Q: The target is a DUF4168 domain-containing protein from Bacteroidota, with this sequence: MTYKHKILTLLTSILIFSPAFSQNNPPPQKSPVEIAAEQADRLQIDLKLNDYQTFLADSVLQANIAGVTQEFERMRAGGMQNPDSYREVQNKWRIKTEEAFEKFMTTEQFDRYLRISGVSAKDRKKRLEKKEGVK

The starting design is a 90-residue minibinder: MTEKEKGVVKGLEKSVDRLIAIHKSKGEVSEDEIQFFINRIALQAGMSGISLSELKKLMRGSKKLQKIIELLKESGQTEAYNKLHNFIYS

Predicted structure:
Amino acid sequence: MTYKHKILTLLTSILIFSPAFSQNNPPPQKSPVEIAAEQADRLQIDLKLNDYQTFLADSVLQANIAGVTQEFERMRAGGMQNPDSYREVQNKWRIKTEEAFEKFMTTEQFDRYLRISGVSAKDRKKRLEKKEGVK
Amino acid sequence: MTEKEKGVVKGLEKSVDRLIAIHKSKGEVSEDEIQFFINRIALQAGMSGISLSELKKLMRGSKKLQKIIELLKESGQTEAYNKLHNFIYS
């Protein structure tokens, strides 16, 4: 298993499995700030981020975790348990994260981020043309 | 200090480590970087249920936070120093 699969698996696991682990088999008690710090360290290695880019990625990942958590709690408190609504929240925050990363990552770093996140080559090419040519 | 408080402080101290690394590599930490860190402390207070006042108190005991404050002062970064110091000790 390459480190690319480890990063994608970790990011997916945090976004998808954290609430489930809390309910049935509590995971190790790491705070959102600790989780974000670990993810940022892994991104630094895989994307060759400098220290400033890593600091910003850490901040963005924390905001993502916090935003998703707050939305899920509001939905749960309101009695909403529709899987499509949870997916919409996850997509909203994924988009916010991608938009933030795009601002401070180089084109090569951001392409690599999208690739390890499972974005198709077609969609990456379209997104990166926007970043380079239209802005 | 509770386990929740320990985890939040540990994660915030990682952010301080990154600020120290930025200072080491560039010789300075910008006011924007300091403001991002301040905002992160406030965010974690809101998310964790630890009051901002209590989280600042816990962070005052951090040797790593003391180190970055001293680095800002020693390097003559008066505005960045004032911004961080005043926030933590207000």
């Amino acid at each position: 298993m390459t480190y690319k699969h480890k990063i994608l698996t970790l990011l997916t696991s945090i976004l998808i499995f954290s609430p489930a682990f809390s309910q049935n088999n509590p995971p190790p008690q790491k705070s959102p700030v600790e989780i974000a710090a670990e993810q940022a360290d892994r991104l630094q290695i895989d994307l060759k981020l400098n220290d400033y880019q890593t600091f910003l990625a850490d901040s963005v990942l924390q905001a993502n975790i916090a935003g998703v958590t707050q939305e899920f709690e509001r939905m749960r408190a309101g009695g909403m348990q529709n899987p499509d609504s949870y997916r919409e929240v996850q997509n909203k925050w994924r988009i916010k994260t991608e938009e933030a990363f795009e601002k401070f990552m180089t084109t090569e770093q951001f392409d690599r981020y999208l690739r390890i996140s499972g974005v198709s080559a077609k969609d990456r090419k379209k997104r990166l043309e926007k970043k380079e040519g239209v802005k | 200090m509770t386990e929740k408080e320990k985890g939040v402080v540990k994660g915030l101290e990682k952010s301080v480590d990154r600020l120290i690394a930025i200072h080491k590599s560039k010789g300075e930490v910008s006011e924007d970087e300091i403001q991002f860190f301040i905002n992160r402390i406030a965010l974690q207070a809101g998310m964790s249920g630890i009051s901002l006042s209590e989280l600042k108190k816990l962070m005052r005991g951090s040797k790593k936070l003391q180190k970055i404050i001293e680095l800002l002062k020693e390097s003559g970064q008066t505005e960045a120093y004032n911004k961080l110091h005043n926030f933590i000790y207000s």

A: All structures and outcomes here are computed predictions, not measurements.

Q: The first mutant is R40L, in the binder's second helix. The starting design has no reliable pose to show what Arg40 touches. Is binding preserved?

A: Preserved and greatly improved, the prediction says. Leu40 rests against the target's Ser59 and Gln62, which suggests that a compact side chain fits here better than a long arginine. R40L is carried forward.

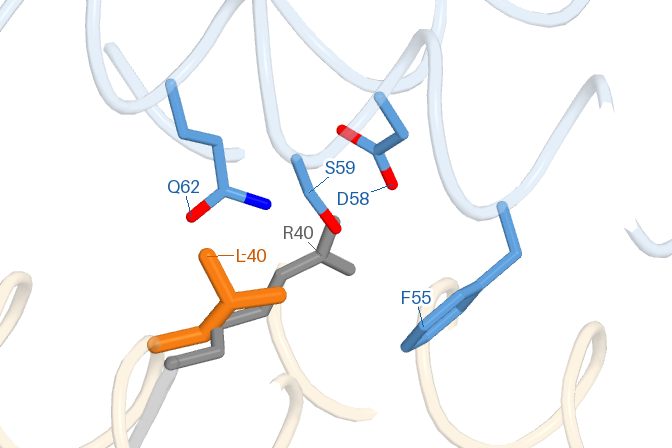
R40L, with the old side chain in gray, the new one in orange, and target residues Phe55, Asp58, Ser59 and Gln62 in blue. Dashes in these pictures mark polar contacts in a single prediction; some don't hold up in repeat predictions, and the text doesn't count them.

Q: Glu33, in the same helix, lies against the target's Tyr52 and Phe55. What is the net effect of adding E33A?

A: A net gain in predicted binding. Ala33 only grazes those rings, but the binder's Phe37 now meets Phe55. Removing a charged side chain may let the aromatic surfaces settle together. This mutant, with Leu40 and Ala33, becomes the best design so far.

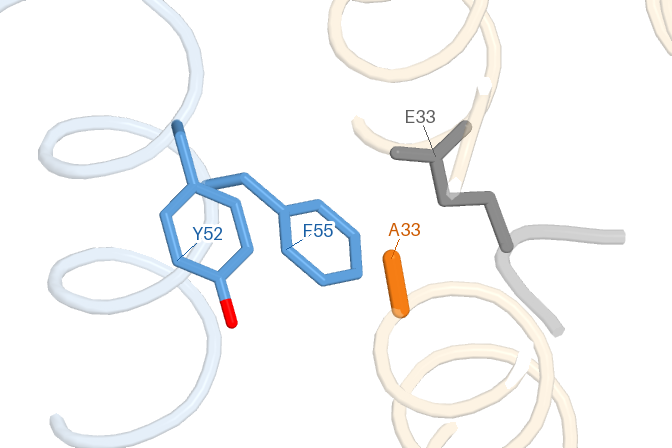
E33A beside the target's Tyr52 and Phe55.

Q: Ser15, in the binder's first helix, hydrogen-bonds to the target's Asp58. Is S15H a help, a hindrance, or neither?

A: A major hindrance, as modelled. His15 touches the target's Phe55 and hydrogen-bonds to its Asp58 and Ser59, but the binder's Phe37 leaves Phe55 and its Leu43 leaves target Gln62. The larger ring probably makes its contacts at the second helix's expense. Ser15 stays.

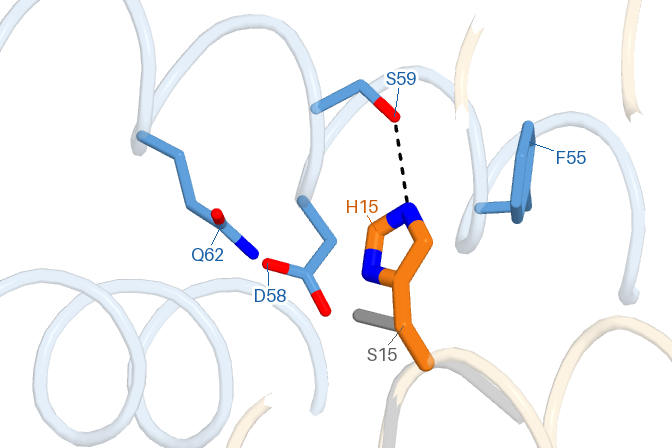
S15H with the target's Phe55, Asp58, Ser59 and Gln62.

Q: Leu43, in the binder's second helix, sits against the target's Gln62 and Ala66. Quick check on L43V: gain, loss, or wash?

A: A large predicted loss. Val43 scarcely reaches Ala66. The binder's Gly7, Ala21 and Phe37 lose contacts too, although its Phe36 picks up target Ile7. Valine is also hydrophobic, but seems too short to keep the binder seated.

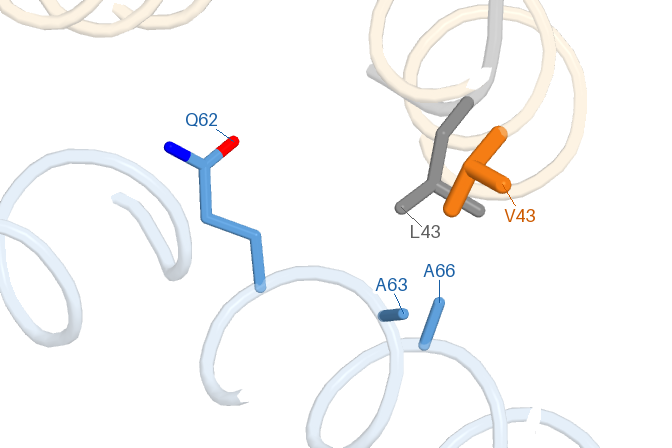
L43V near the target's Gln62, Ala63 and Ala66.

Q: Gly11, in the binder's first helix, just brushes the target's Val33 and Glu34. Would G11Y make a stronger or weaker binder?

A: Much weaker, by prediction, and no dependable pose remains. Having no side chain, glycine lets helices approach closely, and there is probably no room for a tyrosine ring.

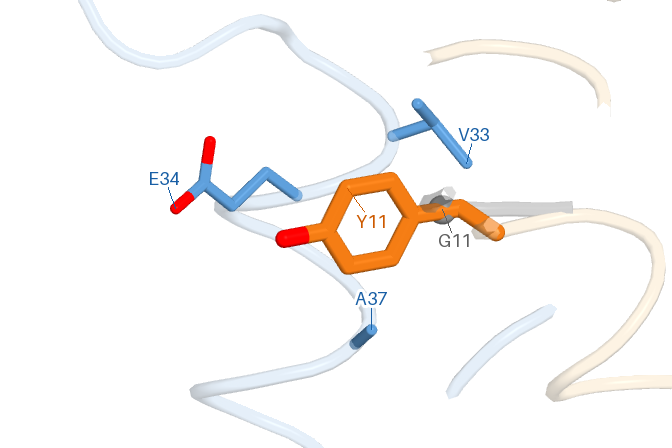
G11Y with the target's Val33, Glu34 and Ala37.

Q: The binder's Leu40 contacts the target's Ser59 and Gln62. Is binding preserved in the L40Y mutant?

A: No, predicted binding is sharply reduced. The binder can't be placed with confidence, so the contacts of Tyr40 are unknown. As with arginine, the side chain may be too large for the site.

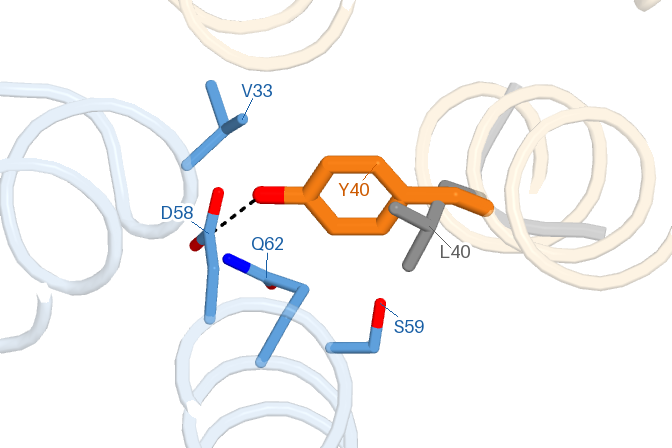
L40Y with the target's Val33, Asp58, Ser59 and Gln62.

Q: Arg18, in the binder's first helix, forms salt bridges with the target's Asp41 and Asp58, hydrogen-bonds to its Ala37 backbone, and lies along its Thr54 and Phe55. What is the net effect of R18Q?

A: A heavy net loss in computed binding, with no trustworthy pose. Glutamine is shorter and neutral, so it presumably can't replace a positive group that spans two aspartates.

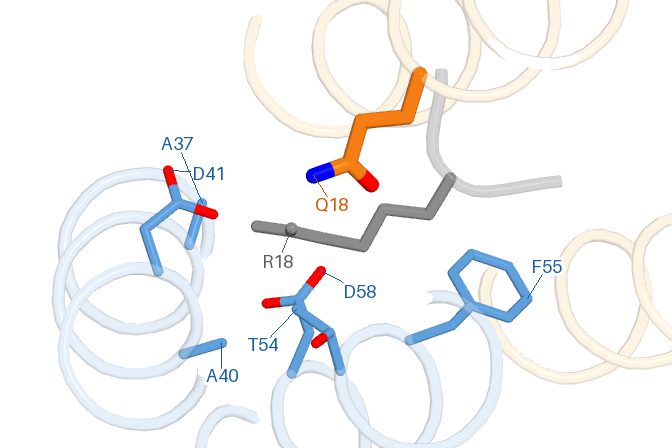
R18Q among the target's Ala37, Asp41, Thr54, Phe55 and Asp58.

Q: Leu12, also in the first helix, leans on the target's Val33. What is your verdict on L12K?

A: A serious hindrance to predicted binding. Lys12 gives up Val33 and hydrogen-bonds to the target's Gln62. The binder's Gln44 and Leu43 both lose Gln62, and its Phe37 comes off target Phe55. Lysine appears to sacrifice a hydrophobic contact only to compete for a partner already in use.

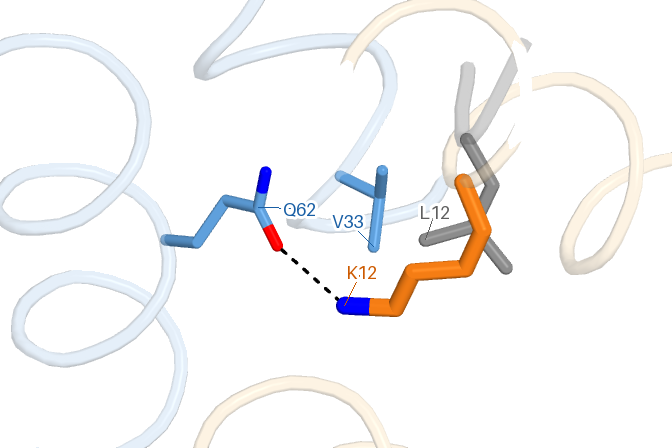
L12K beside the target's Val33 and Gln62.

Q: Met47, in the binder's second helix, touches the target's Pro32, Ala66 and Thr69. Is M47I a gain, loss, or wash?

A: A loss, as modelled. Of those three, Ile47 keeps only Ala66. Methionine's long, flexible chain probably covers a patch that the shorter, branched isoleucine can't span.

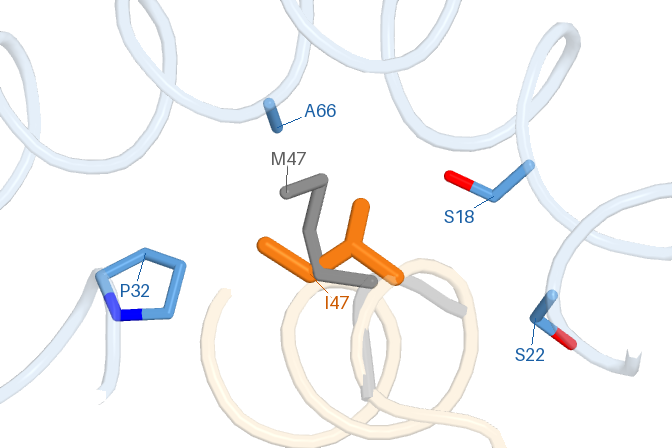
M47I, with the old binder laid onto the new pose, near the target's Ser18, Ser22, Pro32 and Ala66.

Q: Leu19, in the binder's first helix, rests on the target's Phe55. Would you call the L19V mutant stronger or weaker?

A: Weaker, in the prediction. Val19 still touches Phe55, so the contacts don't explain the drop. Valine's lower preference for helices might contribute.

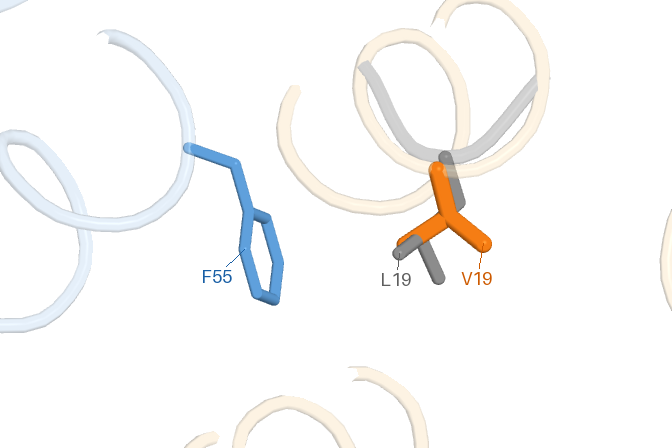
L19V next to the target's Phe55.

Q: Lys14, in that same helix, lies against the target's Ala37 and forms a salt bridge with its Asp41. Does binding hold up with K14M?

A: No, it's predicted to fall steeply. Met14 touches the target's Glu34 and Ala37 but can't pair with Asp41. The binder's Lys10 gains a salt bridge to Glu34 without making up the difference, suggesting that it matters where the charges pair.

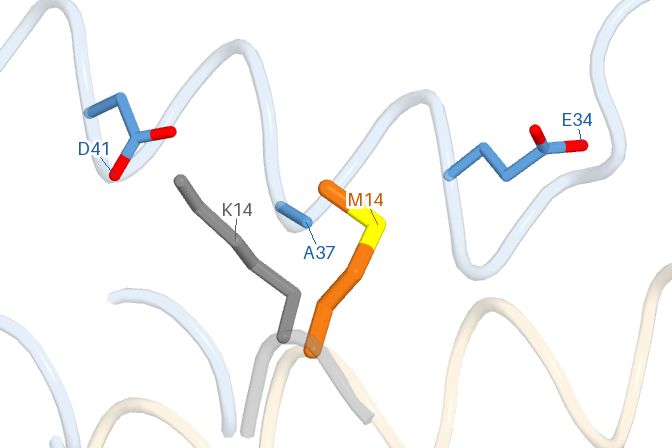
K14M with the target's Glu34, Ala37 and Asp41.

Q: Gln44, in the binder's second helix, touches the target's Val33 and hydrogen-bonds to its Gln62. What is the net effect of Q44N?

A: Essentially none on predicted binding. Asn44 keeps both contacts, so an amide one carbon shorter seems to serve about as well. The best design so far keeps Gln44.

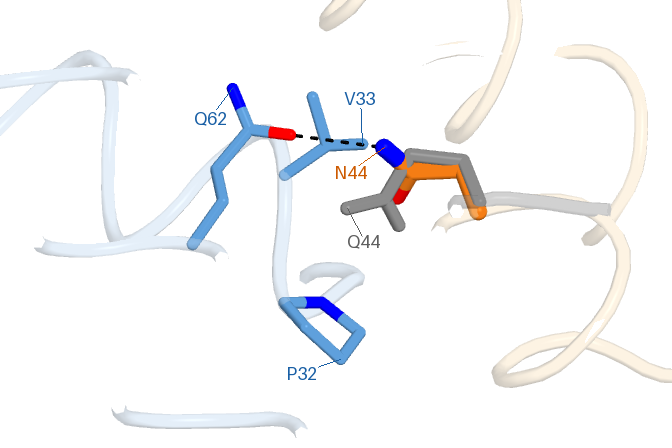
Q44N near the target's Pro32, Val33 and Gln62.

Q: Back to the binder's Leu43, which meets the target's Gln62 and Ala66. Does L43S help, hinder, or neither?

A: It hinders predicted binding severely. Ser43 makes no lasting contact with the target. The binder's Lys14 loses its salt bridge and its Ala21 and Phe37 lose their packing, though its Lys10 pairs with target Glu34. A small polar residue probably leaves leucine's space unfilled, unsettling the wider interface.

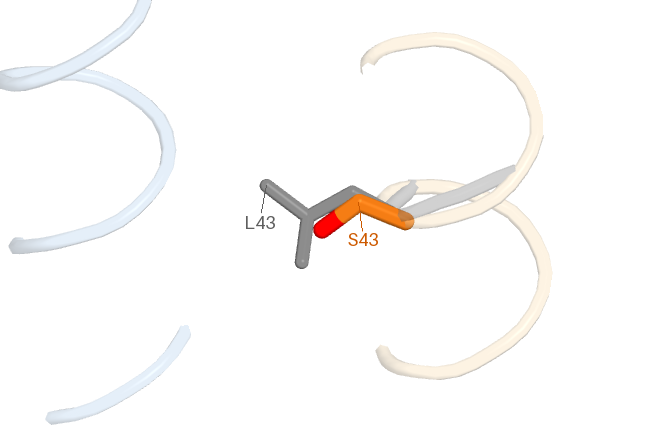
L43S, with the old binder laid onto the new pose and no target residue close enough to draw.

Q: And L43F, replacing the same leucine against the target's Gln62 and Ala66: gain, loss, or wash?

A: A large loss, as computed. Phe43 meets the target's Ala63 instead, and the binder's Met47 gains target Gln70, while binder residues Gly7, Ala21 and Phe37 lose contacts. Taken with valine and serine, this suggests the site needs leucine's size and shape, beyond simple hydrophobicity.

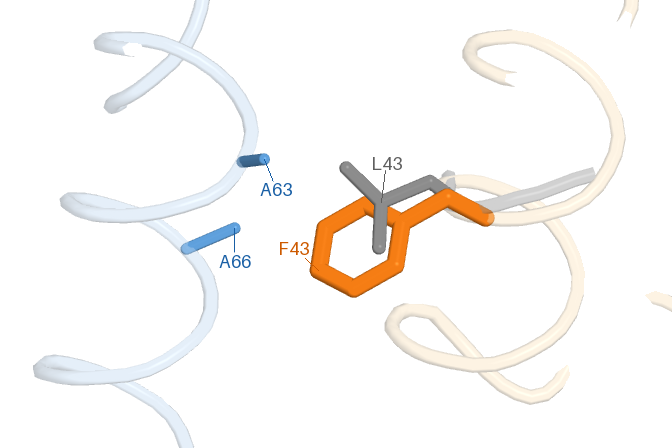
L43F, with the old binder laid onto the new pose, beside the target's Ala63 and Ala66.

Q: L40R puts arginine back where the binder's Leu40 meets the target's Ser59 and Gln62, now with Ala33 present. Stronger or weaker?

A: Weaker, by prediction. Arg40 forms a salt bridge with the target's Asp58 and hydrogen-bonds to its Ser59 and the backbone of its Phe55. However, the binder's Ser15 loses Asp58 and its Phe37 loses Phe55. The long side chain may crowd its neighbors enough to outweigh its own bonds.

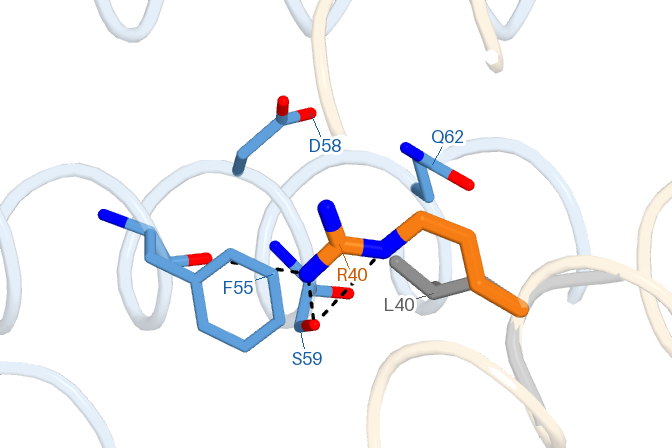
L40R with the target's Phe55, Asp58, Ser59 and Gln62.

Q: The binder's Arg18 bridges the target's Asp41 and Asp58. Is binding preserved with R18H?

A: No, modelled binding is greatly reduced. His18 hydrogen-bonds to Asp41 and touches the target's Phe55 and Asp58, but both salt bridges vanish, as does that of the binder's Lys14. New links from binder Lys10 to target Glu34 and binder Ser25 to target Asp51 don't compensate. Like glutamine, histidine probably lacks the necessary reach and charge.

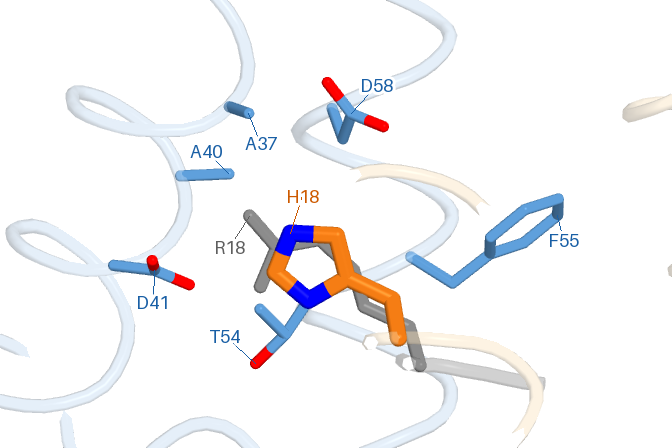
R18H among the target's Ala37, Asp41, Thr54, Phe55 and Asp58.

Q: L40D puts an acid where the binder's Leu40 rests on the target's Ser59 and Gln62. What is the net effect?

A: A net gain in predicted binding. Asp40 keeps both contacts and adds a hydrogen bond to Ser59, although the binder's Ser15 loses its bond to target Asp58. A compact side chain that also accepts a hydrogen bond seems to suit this polar spot. This mutant, with Asp40 and Ala33, is now the best design so far.

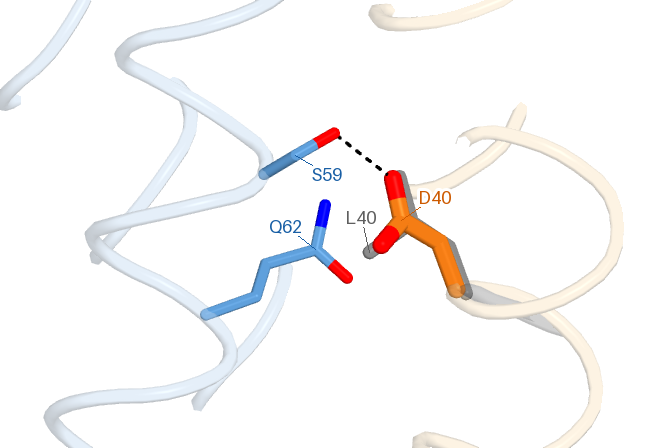
L40D beside the target's Ser59 and Gln62.

Q: Phe36, in the binder's second helix, nestles against the target's Phe55 and Leu56. Is F36W a help, a hindrance, or neither?

A: A major hindrance, as modelled. Trp36 finds no stable target contact and the pose shifts, separating the binder's Gly7, Leu12 and Arg18 from the target's Ser31, Val33 and Thr54, respectively. The double ring is probably too big for phenylalanine's place.

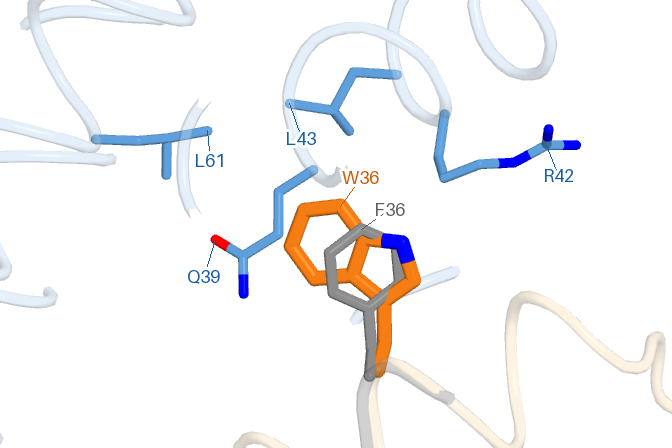
F36W, with the old binder laid onto the new pose, near the target's Gln39, Arg42, Leu43 and Leu61.

Q: The binder's Gly11 lightly touches the target's Val33 and Glu34. Quick check on G11E: gain, loss, or wash?

A: A large predicted loss, leaving no reliable pose. Glu34 might repel the new acid, but since neutral tyrosine also fares badly, lack of room is the simpler inference.

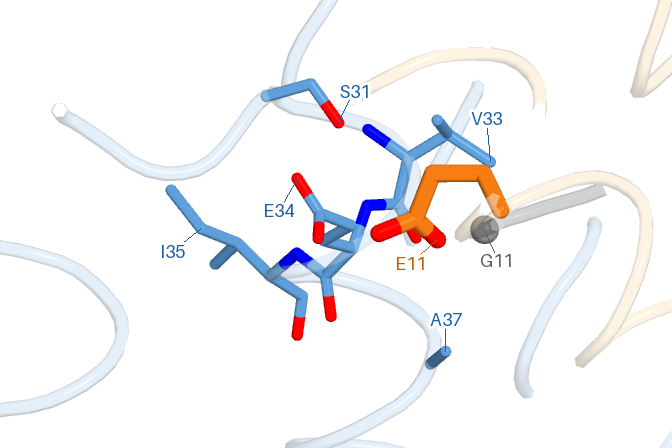
G11E, laid onto the earlier design's pose, with the target's Ser31, Val33, Glu34, Ile35 and Ala37.

Q: Which design ranks best overall?

A: The one that differs from the start by E33A and R40D. It ranks far above the starting design and has a confidently predicted interface: MTEKEKGVVKGLEKSVDRLIAIHKSKGEVSEDAIQFFINDIALQAGMSGISLSELKKLMRGSKKLQKIIELLKESGQTEAYNKLHNFIYS

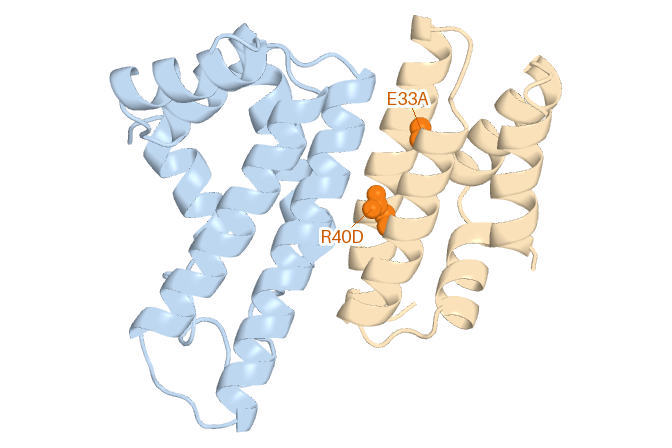
The final complex, with the target pale blue, the binder pale orange, and the changed side chains, Ala33 and Asp40, as orange spheres.

Q: So what does this target want from a binder?

A: On the binder's first helix, the predictions favor long, positive side chains: Lys14 facing the target's Asp41, and Arg18 spanning its Asp41 and Asp58. They also favor leucines at 12 and 19, against the target's Val33 and Phe55, with glycine at 11 and a small residue at 15.

On the second helix, they favor Phe36 and Phe37 around the target's Phe55, with a small Ala33 nearby. Position 40 does best with a compact side chain, especially an aspartate bonding to the target's Ser59. The binder's Leu43 and Met47 cover the patch around target Ala66, and either glutamine or asparagine at 44 can reach target Gln62.

The predictions argue against bulk at 11, 15 and 40, a larger ring at 36, lysine at 12, loss of charge at 14 or 18, shorter branched residues at 19 or 47, and either shrinking or enlarging the binder's Leu43. Extra contacts at one position can come at the expense of others, so the whole interface counts when judging an edit.